Designing a minibinder against a PepSY domain-containing protein

The site on this PepSY domain-containing protein posed a problem of mixed chemistry: its strands placed arginines and glutamates among aromatic and aliphatic side chains. A partner had to cover nonpolar surface while accommodating charges of both signs. All structures and binding outcomes here were computed, and none was measured.

Target sequence: MNKQLFRIALPLLLALSAGAASAHGDVKCTTKPKSEWKPHEELAQKLTKEGWQIRRMEATNSCYEVYAKDPKGKRVEAFFDPVTFARVEE

Starting binder, 68 residues: VPPEEEERRFEAEFDRLEYEFWRALDAAEAEGGEEAERAVEEAYDRLFALLDRYNPGSNSYYFRDRSN

Predicted starting complex, target first:
Amino acid sequence: MNKQLFRIALPLLLALSAGAASAHGDVKCTTKPKSEWKPHEELAQKLTKEGWQIRRMEATNSCYEVYAKDPKGKRVEAFFDPVTFARVEE
Amino acid sequence: VPPEEEERRFEAEFDRLEYEFWRALDAAEAEGGEEAERAVEEAYDRLFALLDRYNPGSNSYYFRDRSN
């Protein structure tokens, strides 16, 4: 697990109490309908050229969710806006 | 095992491991501590081990549309 994710989650838990809604279910990428989304193959091609090794991709209601090794070889789960292909941080 | 059944078993296992990962992450966010962090790392490792076992090739990936 990336220390960045742990540090971000830890301060939120301490500040907002354990009753806060889980952030993992709230990732929102686009408000555009699926008819405006670019093909997932285009995102895969872009990421592959950047050095990612994609294992799995899912379309959610608003995102492309990618399970991959990033260019540094690190295992990551990443969310991308399916219209702009911008990475969306959780 | 037939290919179609193999795919169903893979997806069921992925969903189960993904659920366990998110539960572990939620628990770590709520409780903190080294044991909670270790549970998250173990869940993450199991998920990626499954994906590595079923990787269809170096130039391809599995895609699933789970939108409504």

The binder laid two helices over the region around target Arg56, Tyr67 and Arg75, and paired a short strand with the target backbone from Arg55 to Ala59. Each trial mutated the baseline, meaning the best binder so far.

1. Had Glu29Tyr, Leu51Asp and Arg66Thr been adopted, the target would have been held far more weakly, by prediction. In the binder, Glu29 had no stable contact, Leu51 on helix 2 lay against target Arg55, Arg56 and Tyr67, and loop residue Arg66 formed salt bridges with target Glu58 and Glu65. The variant could not be placed reliably. Burying a carboxylate and removing the salt bridges were both plausible costs, and the starting design was kept.

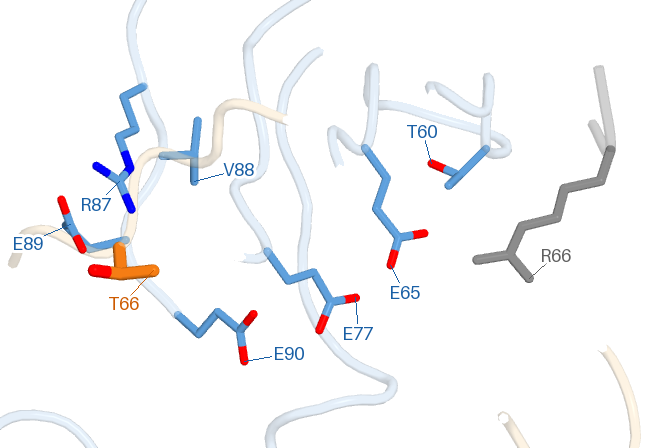
Arg66Thr, with the variant overlaid on the earlier pose, shows the old side chain in gray, the new in orange, and target residues including Thr60, Glu65 and Glu77 in blue. Here and below, any dashes link polar atoms that lie close in one sampled model; only those that persist from model to model count as bonds in the text.

2. Against the baseline, Phe63Asn was predicted to leave a poorer binder. This strand phenylalanine had nestled among target His40, Met57, Glu58, Ala59 and Tyr64. Asparagine instead hydrogen-bonded to target Lys34, and the pose moved. A small polar group apparently could not replace the ring's packing, so Phe63 stayed.

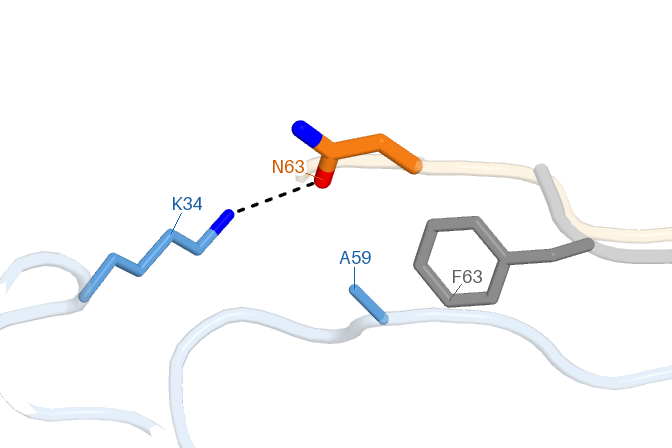
Phe63Asn beside target Lys34 and Ala59, with the old binder overlaid on the new pose.

3. Within the binder, Ser60Glu did not appreciably alter predicted affinity and was not kept. Either side chain at this loop position only grazed target Ile54, which suggested that the added charge had little to interact with.

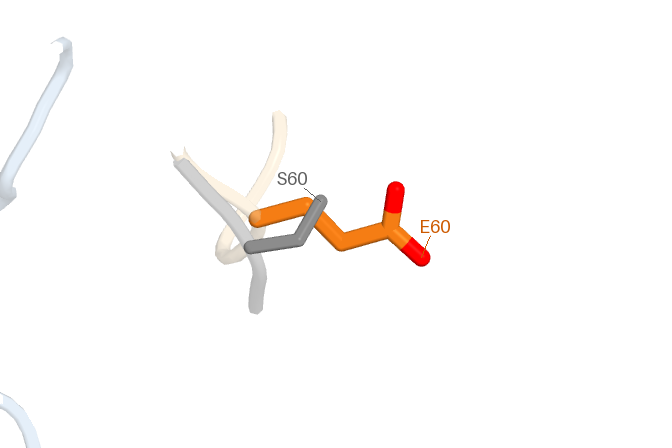
Ser60Glu, with no target residue near enough to draw.

4. Here Phe63Leu was examined. Modelled binding was essentially unaffected, and the baseline stood. Leucine reached the same target residues as phenylalanine, although neighbouring polar contacts, including the salt bridge from binder Arg64 to target Glu58, were lost. Together with the asparagine result, this suggested that nonpolar bulk mattered more than aromaticity here.

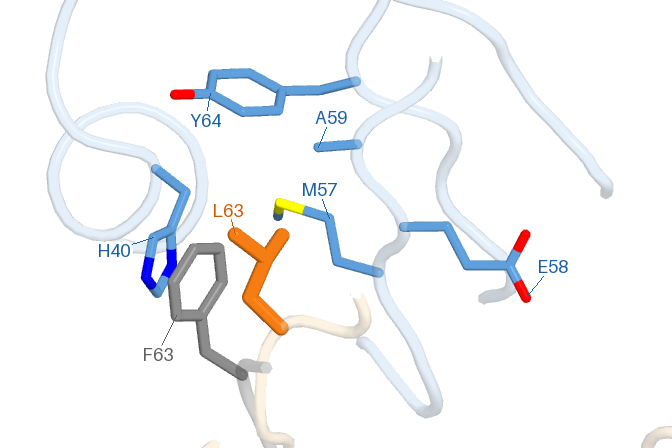
Phe63Leu among target His40, Met57, Glu58, Ala59 and Tyr64.

5. With Leu47Ala and Arg64Tyr, the target was expected to be held more weakly, and neither was retained. Leu47 on helix 2 had touched target Tyr67. Binder Arg64 had paired its backbone with target Met57 and Ala59 and formed a salt bridge with target Glu58, despite lying near the like charge of target Arg56. Lost packing or lost charge pairing may have been responsible, but no dependable pose emerged.

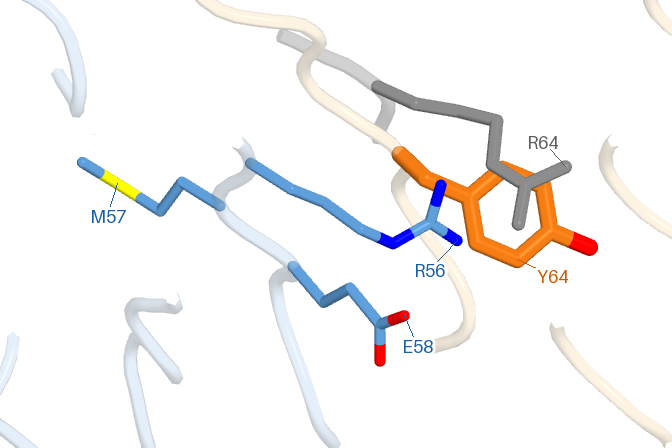
Arg64Tyr beside target Arg56, Met57 and Glu58.

6. Against the baseline, Ala28Lys was predicted to leave binding about the same and was set aside. Neither residue at this helix 1 position engaged the target consistently. Some contacts of the binder's strand and adjoining loop dropped away without evident cost.

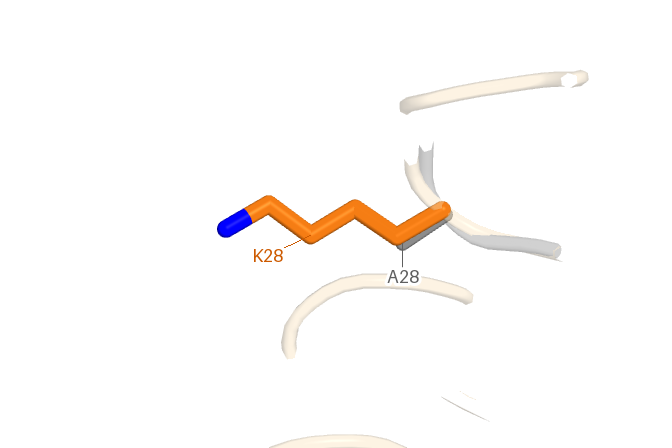
Ala28Lys, with the old binder overlaid on the new pose and no target residue within drawing range.

7. Within the binder, Phe14Leu and Ala28Asn decreased predicted affinity and were discarded. Phe14 on helix 1 had rested against target Arg56 and Tyr67, both suitable partners for an aromatic face, whereas Ala28 had no lasting contact. Loss of the ring was the likelier cause, although it was not tested alone and the variant's placement was uncertain.

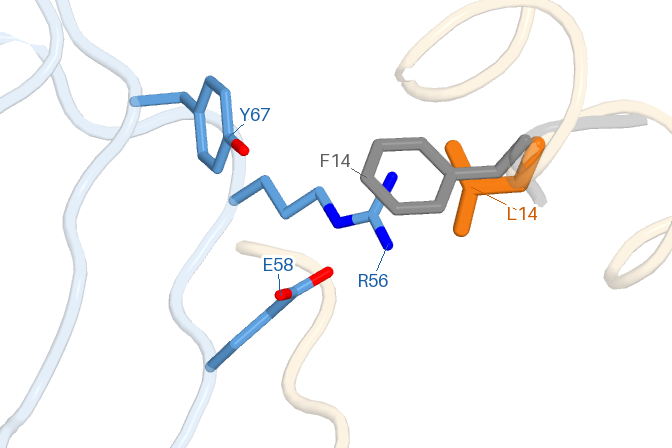
Phe14Leu near target Arg56, Glu58 and Tyr67.

8. Here Phe48Trp was examined. Predicted binding was enhanced, and the variant became the baseline. On helix 2, phenylalanine had covered target Tyr67 and Arg75; tryptophan also reached target Arg55 and Ala68. The pose shifted, and binder Leu47 left target Tyr67, among other losses. The broader indole surface probably outweighed these.

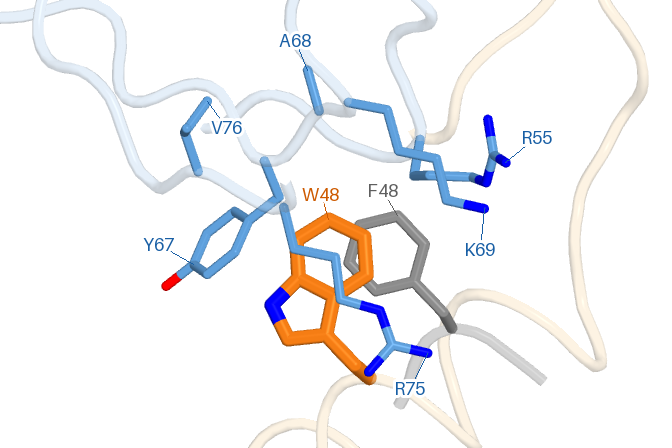
Phe48Trp among target Arg55, Tyr67, Ala68, Lys69 and Arg75.

9. With Phe10Tyr, the target was expected to be held more tightly, and the mutation was carried forward. The helix 1 phenylalanine had only brushed target Arg56, whereas tyrosine hydrogen-bonded to it. The added hydroxyl plausibly explained the gain, even though some contacts with target Arg55 and Glu58 lapsed.

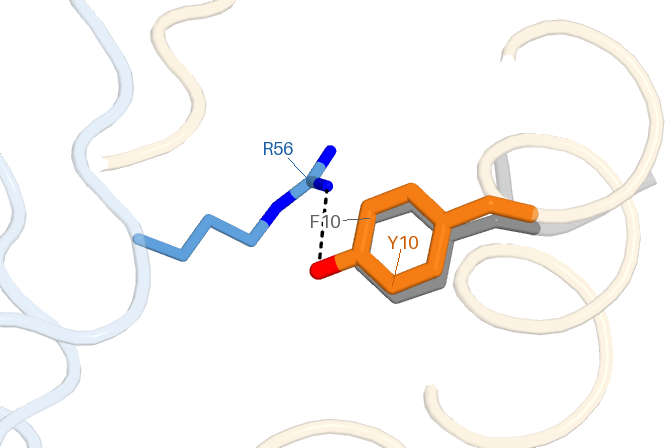
Phe10Tyr beside target Arg56.

10. Against the baseline, Tyr44Trp and Leu51Met, both on helix 2, were predicted to make a better binder and were adopted. Position 44 gave up a hydrogen bond to the backbone of target Arg75, but stayed against that residue and added target Leu12 and Val76. Methionine preserved leucine's contacts with target Arg56 and Tyr67, and contacts with target Arg55 returned elsewhere. Wider nonpolar coverage may have helped, but neither mutation could be credited alone.

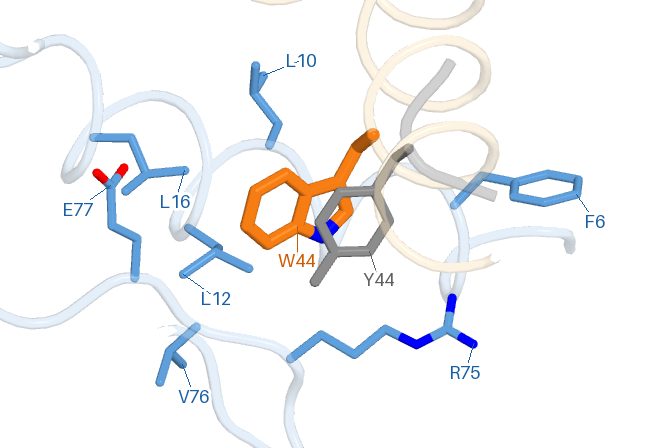
Tyr44Trp with target residues including Leu12, Arg75, Val76 and Glu77.

11. Within the binder, Tyr61Phe and Asp65Trp lowered computed affinity and were rejected. At loop position 61, phenylalanine kept the packing but could not hydrogen-bond to target His40. On the strand, tryptophan exchanged a salt bridge with target Lys34 for packing against target Lys34, Trp37 and Ala59, while binder Ser67 lost its hydrogen bonds to target Lys34 and Ala59. Added bulk seemingly did not repay the combined polar losses.

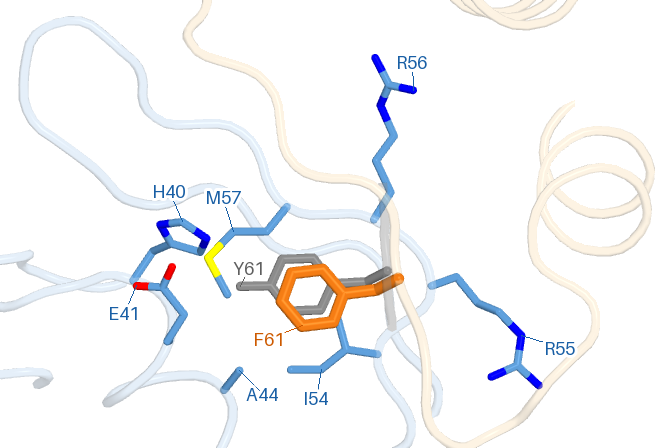
Tyr61Phe with target residues including His40, Ala44, Ile54 and Met57.

12. Here Phe14Glu and Trp48Glu were examined. Predicted binding was greatly diminished, so the baseline remained. Glu14 lost hold of target Arg56 and Tyr67, and Glu48 replaced the indole's broad packing with a salt bridge to target Arg55. The binder shifted, losing hydrogen bonds from its Tyr10 and Glu18. Opposite charge appeared a poor substitute for aromatic surface on this arginine-rich patch.

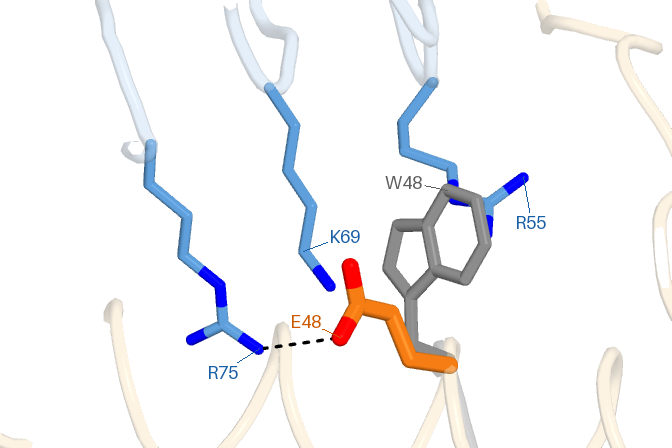
Trp48Glu near target Arg55, Lys69 and Arg75, with the old binder overlaid on the new pose.

13. Had Trp22Phe, Glu41Ser and Asn68Gln been adopted, the target would have been held about equally tightly in the model. The smaller ring on helix 1 still met target His24, and position 41 on helix 2 remained without a regular partner. Terminal Gln68 lost packing with target Asn61 but kept its backbone hydrogen bond there. The baseline was unchanged.

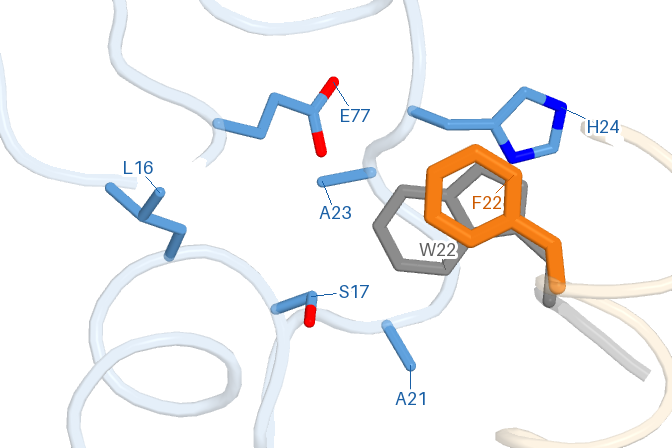
Trp22Phe with target residues including Ala23, His24 and Glu77.

14. Against the baseline, Asn68Glu was predicted to leave a comparable binder and was not taken up. Both residues lay against target Asn61 and hydrogen-bonded to it through their own backbone, which probably explained the tolerance for different side chains.

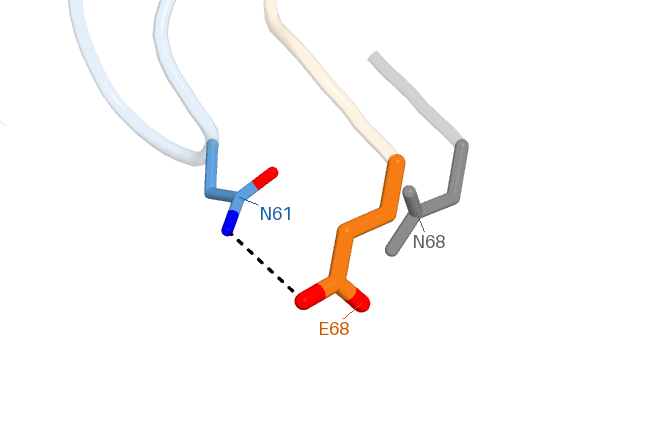
Asn68Glu beside target Asn61.

15. Within the binder, Trp22Arg, Glu37Arg and Tyr62Trp increased predicted affinity, and all entered the baseline. Arg22 still leaned on target His24 and added salt bridges with target Glu65 and Glu77 and a hydrogen bond to target Tyr67. It may also have eased repulsion between those glutamates and binder Glu18. Position 37 on helix 2, previously unengaged, just skimmed target Leu16. Trp62 maintained the strand pairing but lost packing with target Arg56, and binder Asp45 lost its salt bridge to target Arg75. Arg22 offered the clearest chemical rationale, but its share was not isolated.

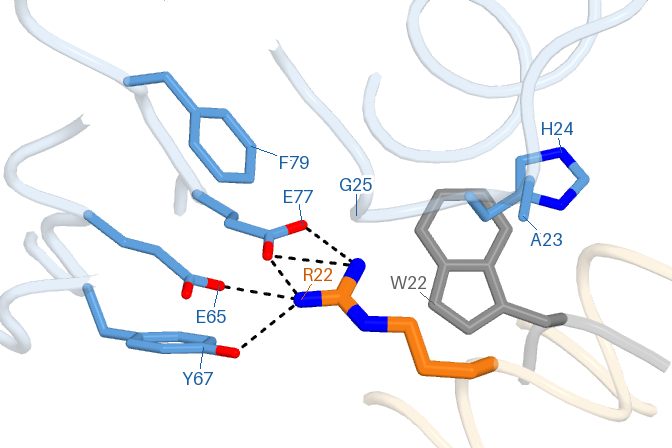
Trp22Arg with target residues including His24, Glu65, Tyr67 and Glu77.

16. Here Tyr61Ser was examined. Modelled binding was diminished, and tyrosine was retained. It had hydrogen-bonded to target His40 and fitted against target His40, Ala44, Ile54, Arg55 and Met57. Serine made no persistent contact, and binder Trp62 lost its backbone bond to target Arg55. The ring thus seemed to anchor the start of the strand.

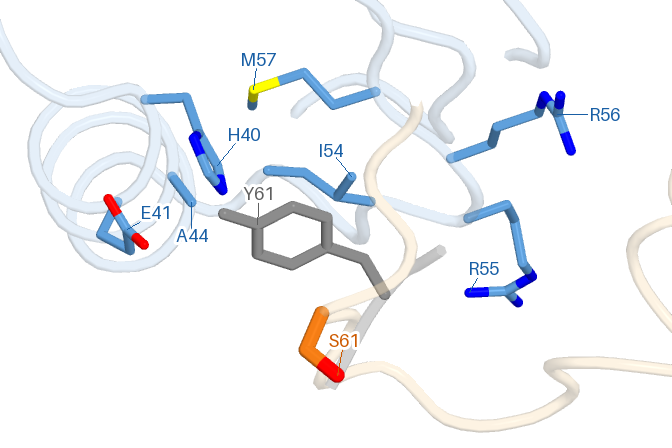
Tyr61Ser with target residues including His40, Ala44, Ile54 and Arg55.

17. With Glu29Lys and Tyr61Lys, the target was expected to be held more weakly, and neither was kept. Glu29 on helix 1 had by now come to touch and hydrogen-bond to target His24; lysine only grazed target Ala20 and Ser22. Lys61, like serine, forfeited the tyrosine's contacts and the adjacent backbone bond. That loss could have sufficed, leaving the cost at position 29 unresolved.

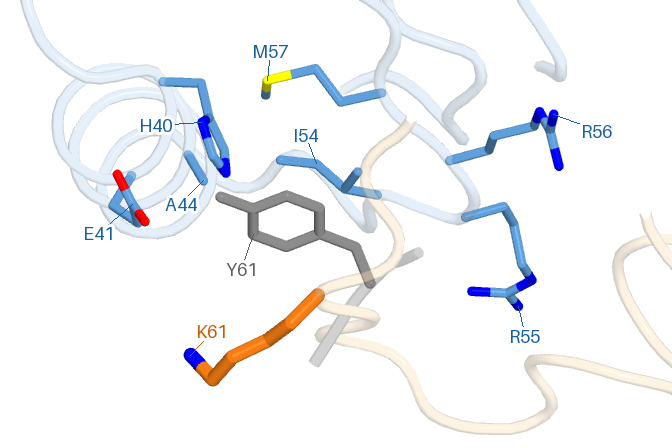
Tyr61Lys with target residues including His40, Glu41, Ile54 and Met57.

The best design came from trial 15 and carried Phe10Tyr, Trp22Arg, Glu37Arg, Tyr44Trp, Phe48Trp, Leu51Met and Tyr62Trp. It was predicted to bind far better than the start, with a confidently modelled interface.

Final sequence: VPPEEEERRYEAEFDRLEYEFRRALDAAEAEGGEEARRAVEEAWDRLWALMDRYNPGSNSYWFRDRSN

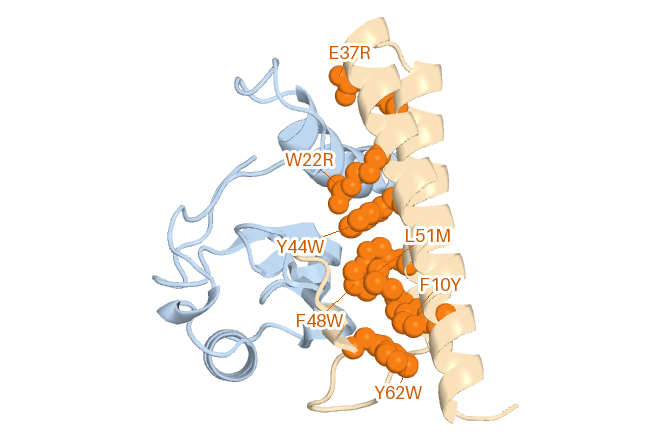
The whole final complex, with the target in pale blue, the binder in pale orange, and side chains that differ from the start as orange spheres.

The predictions favored broad aromatic and nonpolar side chains over target Arg55, Arg56, Tyr67 and Arg75, supplied by binder Phe14, Trp44, Trp48 and Met51, with binder Tyr10 hydrogen-bonding to target Arg56. Only Trp48 and Tyr10 were gains shown in isolation. The preferred design also set its Arg22 against target Glu65 and Glu77. Along the paired strand and its loops, the predictions favored tyrosine at binder position 61 and phenylalanine or leucine at 63 and, less certainly, keeping the binder's charged Arg64, Asp65 and Arg66. Binder positions 28, 60 and 68 tolerated the single mutations tried. The changes to avoid were serine at 61, asparagine at 63 and, on the evidence of combined mutations, lysine at 61, leucine at 14, and carboxylates at 14, 48 or 51, even with target arginines close by.